User: The target is a DUF7572 domain-containing protein from an unclassified Rhodococcus.

Target sequence: MPTATLIEESMSWWQPGTNLYRLSKPLDGHEWIAISVPQNAYDSDATVHPSTAYGASVADHDGNGLVPLRRYPDLTHAETLLAIGYEVTDGTYS

Starting nanobody, numbered sequentially along the chain: QVQLQESGGGLVQPGGSLRLSCAASGDVSKILLMGWYRQSPGKQRELVATITNSGTRYHVYSVKGRFTISRENAKNAWYLQMNSLKPEDTGVYYCHALINEYETSWGQGTQVTVSS

Predicted structure:
Amino acid sequence: MPTATLIEESMSWWQPGTNLYRLSKPLDGHEWIAISVPQNAYDSDATVHPSTAYGASVADHDGNGLVPLRRYPDLTHAETLLAIGYEVTDGTYS
Amino acid sequence: QVQLQESGGGLVQPGGSLRLSCAASGDVSKILLMGWYRQSPGKQRELVATITNSGTRYHVYSVKGRFTISRENAKNAWYLQMNSLKPEDTGVYYCHALINEYETSWGQGTQVTVSS
């Protein structure tokens, strides 16, 4: 099963709750992804966005793309990784 | 379209065991992922363990080696076997399902109390 390695937790230049992962198998051609999990009750969607190795948005310098690669209601980081087909290992945080 | 009902909670001494059950009804064939969460007094609800429809499991660090999530497909039921229980495990336990990619469902919760 493909693995995801946590590279950066809670990246401050993304929305709160955003972690950077390196994938052992690319997702839609992307080796690096940012997974955002909302910090409040009114925004419950977990989103997966493409990223660079340093956590920059693939779309441009001013933000990430407006369309995530994946979106799931009410998931943690760990559940989102499982939903997209990646093993959750030690060092992967929810 | 999916209804979840937890059972199996109770009062147990430290070091004891409990088995929680989550029974699903409705359009259960569309469940992609099932998880157990818990909420302790004064804390936010937190993930405990999750299992995919293909059987891949994940357990958080605090319960790894003590708790085991499992699924019984014939009964549309999911279980959380809780061994070596600690007072810190006290809380209300909820099952939670991701249904297709667009919906989730929560059970109403079952109380687990670990106390001498």

All structures and effects on binding discussed here come from computational prediction, not laboratory measurement.

What does L33I+T56I+L98K+E103R do to the nanobody?

Expert: The mutant ranks lower than its parent, the starting design, and has no reliable pose. In the parent, binder L33 rests on target E79, T56 on target M1, and L98 on target Y72, P73 and L75. Lysine may suit that last, largely nonpolar patch poorly, but four simultaneous replacements obscure the cause.

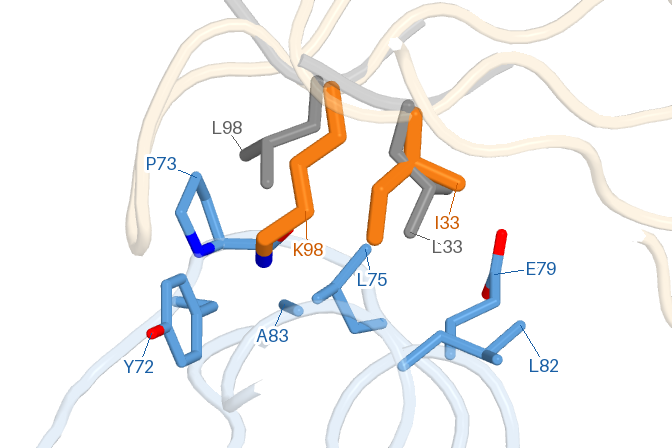
L98K and L33I overlaid on the parent's pose near target Y72, P73, L75 and E79, with old side chains gray, new ones orange and target residues blue. Dashes in these pictures mark polar contacts in a single prediction; only those that persist from model to model count as bonds in the text.

User: And H96L+E101Q?

Expert: The modelled interface deteriorates, leaving the binder's placement uncertain. Its H96 originally meets target D74, and its E101 meets target Y72. Leucine offers an aspartate no polar partner, which may contribute.

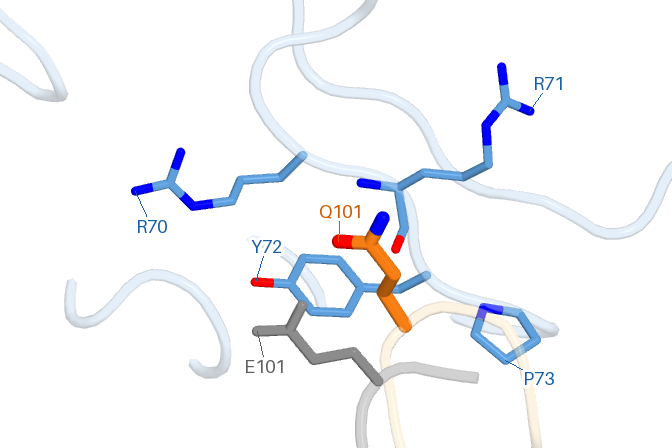
E101Q overlaid on the parent's pose near target R71, Y72 and P73.

User: How does L33P+T56Y+L98Y+T104V fare?

Expert: It is predicted to be damaging, and no convincing complex emerges. Valine lacks the hydroxyl of binder T104, which hydrogen-bonds to target D74, while proline could distort the backbone facing target E79. Either is a plausible cost.

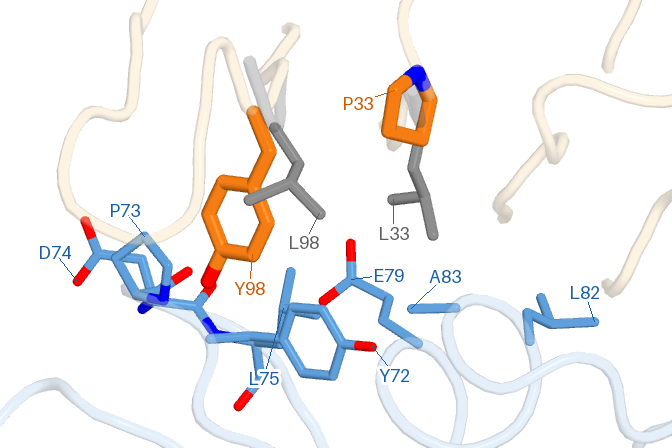
L98Y and L33P overlaid on the parent's pose near target Y72, P73, L75 and E79.

User: What about T52V alone?

Expert: It is predicted to be tolerated, ranking about level with the parent, which stays. Valine is close to threonine in shape and keeps the contact with target L82, which binder Y58 now also reaches. The hydroxyl seems dispensable.

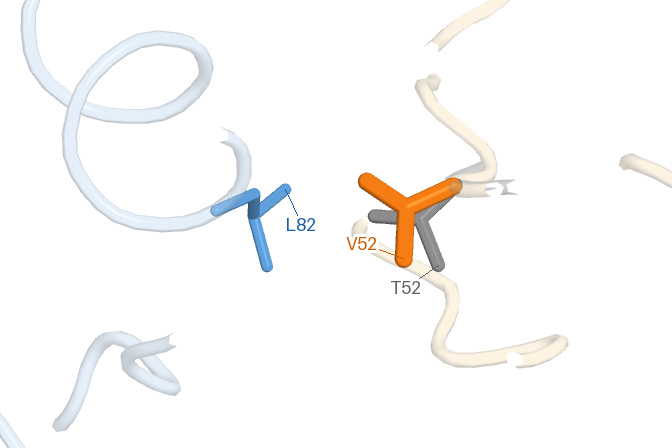
T52V beside target L82.

User: What happens with L98M+E101I+Y102E+T104D?

Expert: Predicted affinity is lower, with no dependable pose. All four positions belong to CDR3, which lies along target residues 72 to 75. Aspartate puts a negative charge where binder T104 bonds to target D74, so repulsion is one possible explanation.

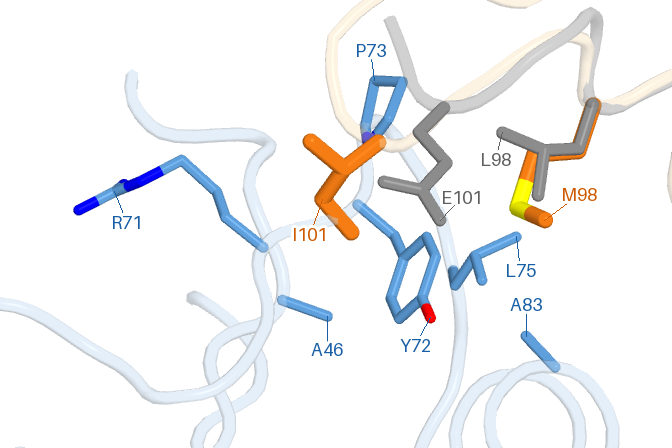
E101I and L98M overlaid on the parent's pose near target Y72, P73 and L75.

User: And T56G+Y58N+L98I+E101M?

Expert: This mutant ranks lower and cannot be placed with confidence. Glycine removes the side chain touching target M1, and asparagine replaces the ring lying against target A78 and V88. Lost nonpolar contact could matter, though the two CDR3 replacements may too.

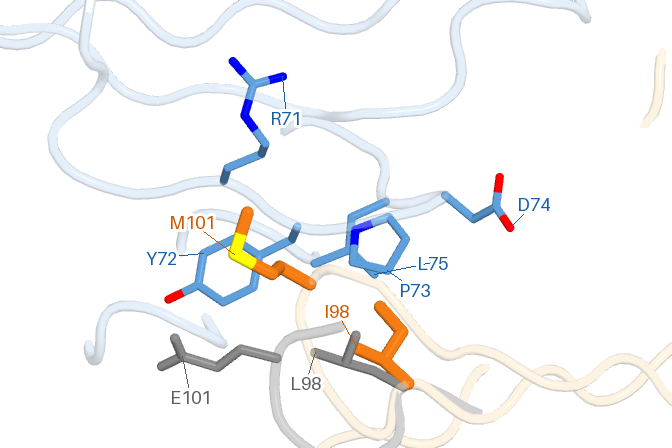
E101M and L98I overlaid on the parent's pose near target Y72, P73 and L75.

User: What comes of Y58R+H96N+E103T+T104I?

Expert: The combination is predicted to destabilize the complex, and the pose is unresolved. Arginine brings charge toward nonpolar target A78 and V88, and both binder residues contacting target D74 change. Their separate effects are unknown.

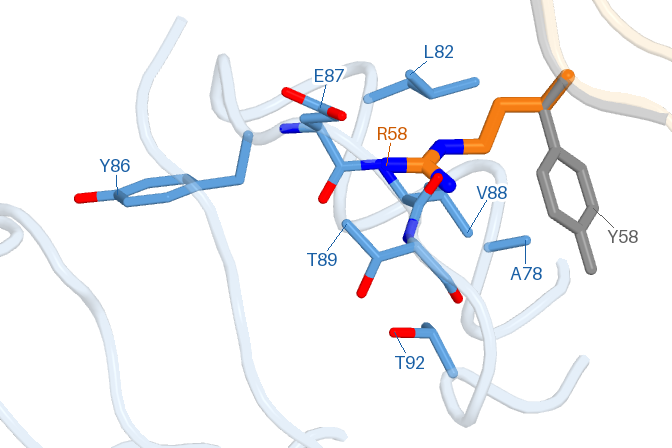
Y58R overlaid on the parent's pose near target A78, L82 and V88.

User: How about T56N+R57T+Y58I+T104S?

Expert: The modelled interface improves, and this becomes the parent. Binder I58 keeps the tyrosine's contacts with target A78 and V88 and adds L82 and Y93, suggesting that a branched hydrocarbon suits this patch. N56 still touches target M1, T57 grazes target S94, and S104 preserves the hydrogen bond to target D74.

Elsewhere, binder L47 meets target Y93, binder H59 pairs backbones with target S94, and binder T50 hydrogen-bonds to target E79. The salt bridge from binder K64 to target D90 disappears. Engaging the target's C-terminal tail may explain the gain, but no single replacement can take the credit.

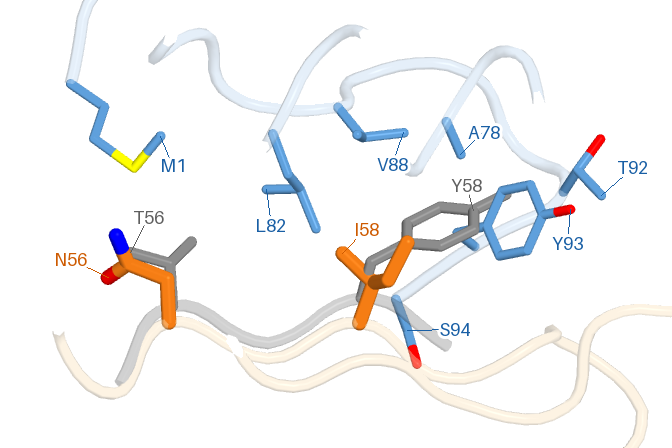
Y58I and T56N with target M1, A78, L82, V88 and Y93.

User: What does T50A do?

Expert: It is predicted to be advantageous and is carried forward. Alanine gives up the hydrogen bond to target E79 and only brushes E79 and L82. However, binder L33 reaches target L82, L47 gains a backbone hydrogen bond to target Y93, and I58 shifts from target Y93 to S94. Binder W106 loses target D74. The smaller side chain may let its neighbours settle more favorably.

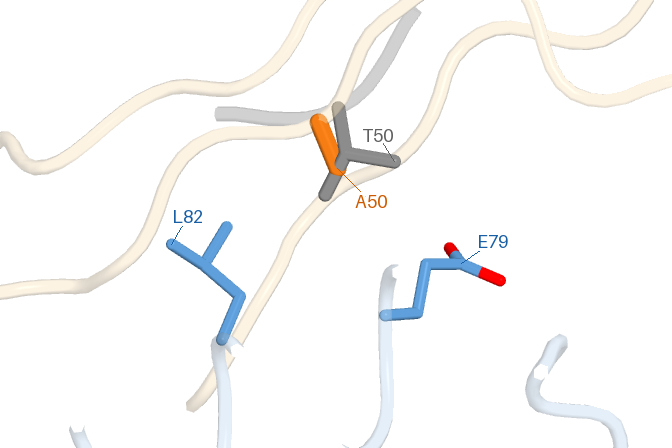
T50A beside target E79 and L82.

User: And T52V+E101I+Y102M+E103Y?

Expert: Predicted affinity is much lower. Binder V52 retains target L82, I101 rests on target Y72, and M102 and Y103 only skim target P73, like their predecessors. The losses lie in the framework, where binder Y37 leaves target T76 and L47 loses both its packing and its hydrogen bond with target Y93. Since T52V was tolerated earlier, the CDR3 replacements are the likelier cause.

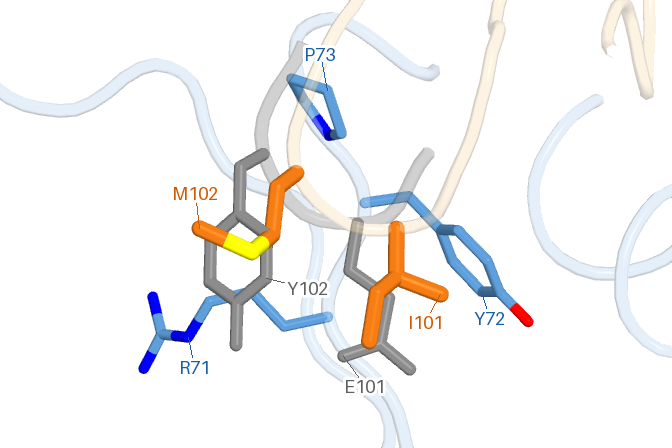
E101I and Y102M near target R71, Y72 and P73.

User: What is the effect of I31A?

Expert: The mutant ranks lower. Neither side chain at this CDR1 position touches the target consistently, and binder L32 even gains a contact with target Y72. The contacts do not explain the decline.

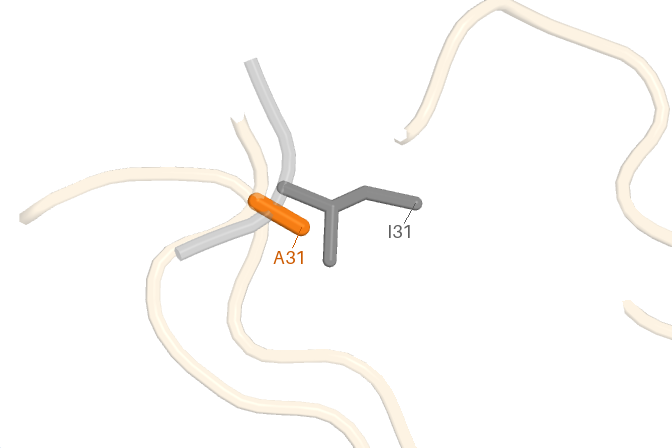
I31A, with no target residue close enough to be drawn.

User: And N56L?

Expert: The modelled interface deteriorates. Leucine keeps target M1 and adds L82, but binder L47 loses its backbone hydrogen bond to target Y93, and I58 slips from target S94 back to Y93. The extra local packing may come at the expense of the fit along the tail.

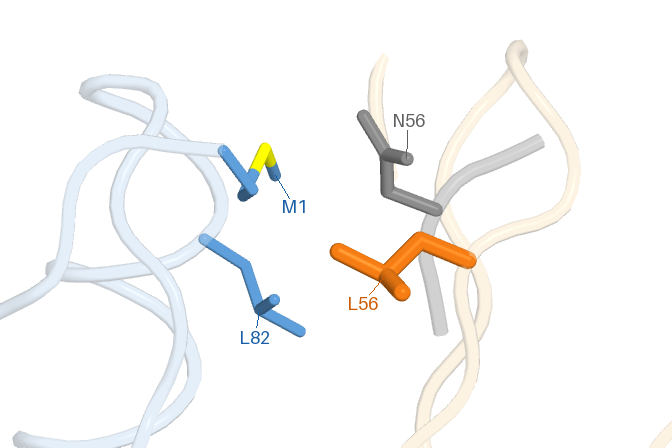
N56L beside target M1 and L82.

User: How does H59W+E103M do?

Expert: It is predicted to be severely damaging. The backbone bond between binder H59 and target S94 vanishes, and tryptophan merely grazes target T92 and Y93. Binder I58 also loses target S94, and L33 loses target A83. M103 remains marginal at target P73, so the bulky ring displacing the tail is a reasonable, if unproven, explanation.

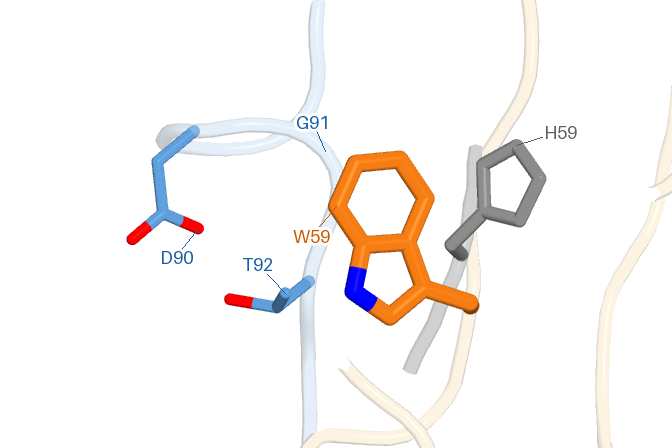
H59W near target D90, G91 and T92.

User: What about S104R?

Expert: It ranks far lower, without a trustworthy pose. Binder S104 sits against target P73 and hydrogen-bonds to D74. Although arginine complements aspartate in charge, it is probably too long for a site that accommodates serine or threonine.

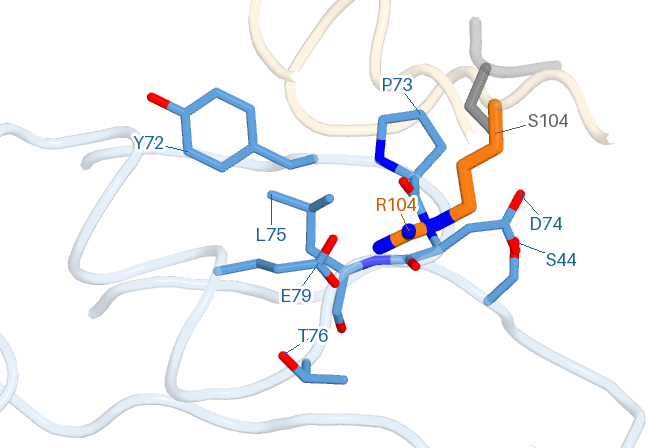
S104R overlaid on the parent's pose near target P73 and D74.

User: And G35A+I58P?

Expert: Predicted affinity falls sharply, and no clear binding mode remains. Binder G35 lies just beside target E79, where even a methyl group might crowd. Proline could both bend the binder's strand and forfeit I58's contacts with target A78, L82, V88 and S94.

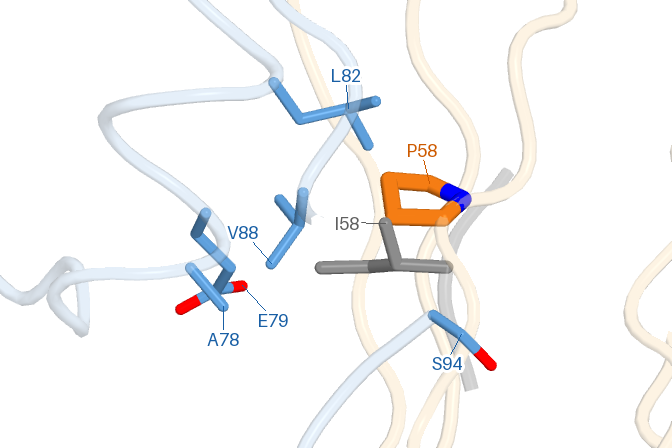
I58P overlaid on the parent's pose near target A78, L82, V88 and S94.

User: What happens with G35D+A50E+N56D+Y102W?

Expert: The set is predicted to destabilize the complex greatly, leaving its geometry uncertain. Binder G35 and A50 both border target E79, so acids there may crowd and repel it. The replacements near target M1 and P73 could contribute too.

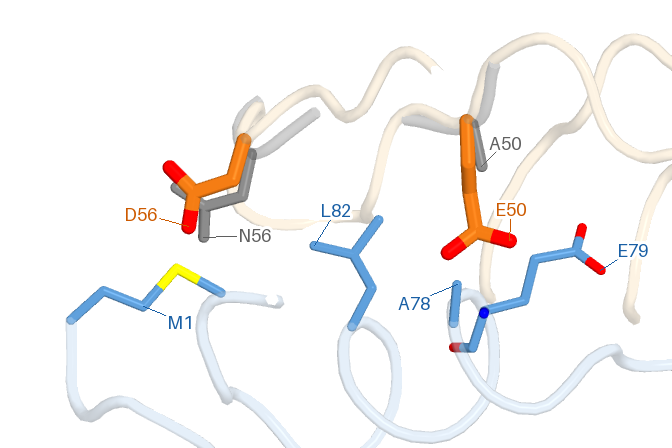
N56D and A50E overlaid on the parent's pose near target M1, E79 and L82.

User: How about G35N+Y102F?

Expert: This ranks far lower, with no credible placement. Binder Y102 hardly reaches target P73, and phenylalanine is a mild change. Suspicion falls on the added side chain beside target E79, consistent with the other G35 mutants, although none isolates that position.

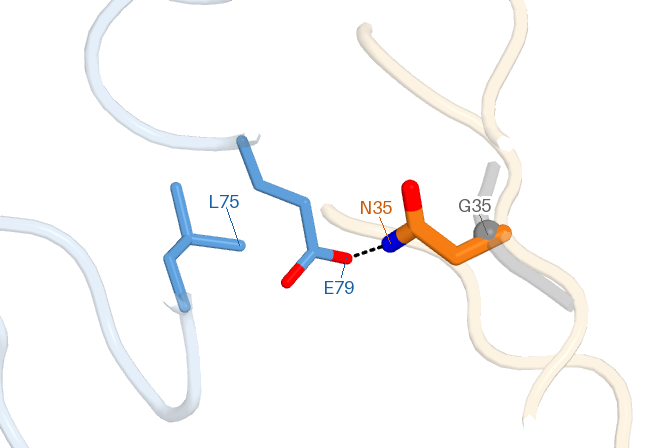
G35N near target L75 and E79.

User: And L33V+I58N?

Expert: The modelled interface deteriorates badly, and the pose is no longer well defined. Binder L33 spans target E79, L82 and A83, which shorter valine may not reach. Asparagine makes position 58 polar against target A78, L82 and V88. Both probably weaken packing on the target's helix.

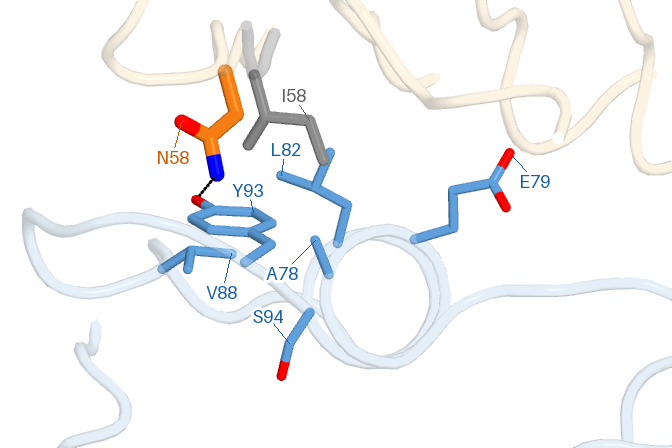
I58N near target A78, L82 and V88.

User: What does K30S+T52V do?

Expert: The mutant ranks higher and becomes the parent. Binder V52 keeps target L82, binder L33 loses it, and position 30 has no lasting target contact before or after. T52V alone was neutral in an earlier parent, so the gain could reflect K30S or the changed surroundings. The contacts do not account for it.

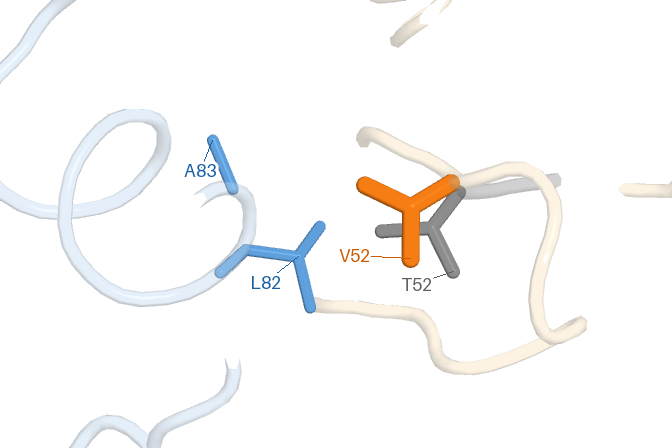
T52V beside target L82 and A83.

User: Which design is best overall, and what does this target want?

Expert: The best carries K30S+T50A+T52V+T56N+R57T+Y58I+T104S. It ranks far higher than the start, with a moderately confident predicted interface.

Final sequence: QVQLQESGGGLVQPGGSLRLSCAASGDVSSILLMGWYRQSPGKQRELVAAIVNSGNTIHVYSVKGRFTISRENAKNAWYLQMNSLKPEDTGVYYCHALINEYESSWGQGTQVTVSS

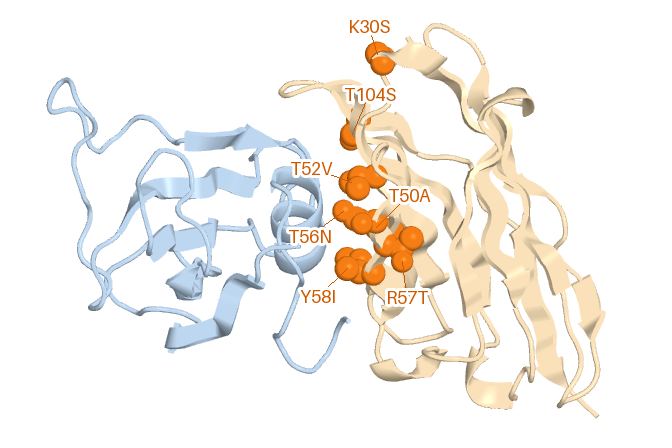
The whole final complex, with the target pale blue, the binder pale orange and side chains differing from the start as orange spheres.

Against the target's helix, the predictions favor aliphatic binder residues: L33 on E79 and A83, V52 on L82, and I58 on A78, L82 and V88. Around target E79, they favor alanine at 50 and apparently glycine at 35, with binder Y37 supplying a hydrogen bond.

Along the target's tail, the favored designs form backbone hydrogen bonds from binder L47, H59 and Y61 to target Y93, S94 and T92, respectively. At target M1, binder N56 is preferred to leucine. In CDR3, they keep nonpolar L98 on target Y72, P73 and L75, polar H96 on target D74, and a small hydroxyl side chain at 104 bonding to that same aspartate.

The predictions argue against arginine at 104 and alanine at 31. Less certainly, because these changes came in combinations, they also disfavor acids or bulk beside target E79, charged residues, asparagine or proline at 58, tryptophan at 59, and extensive changes to CDR3.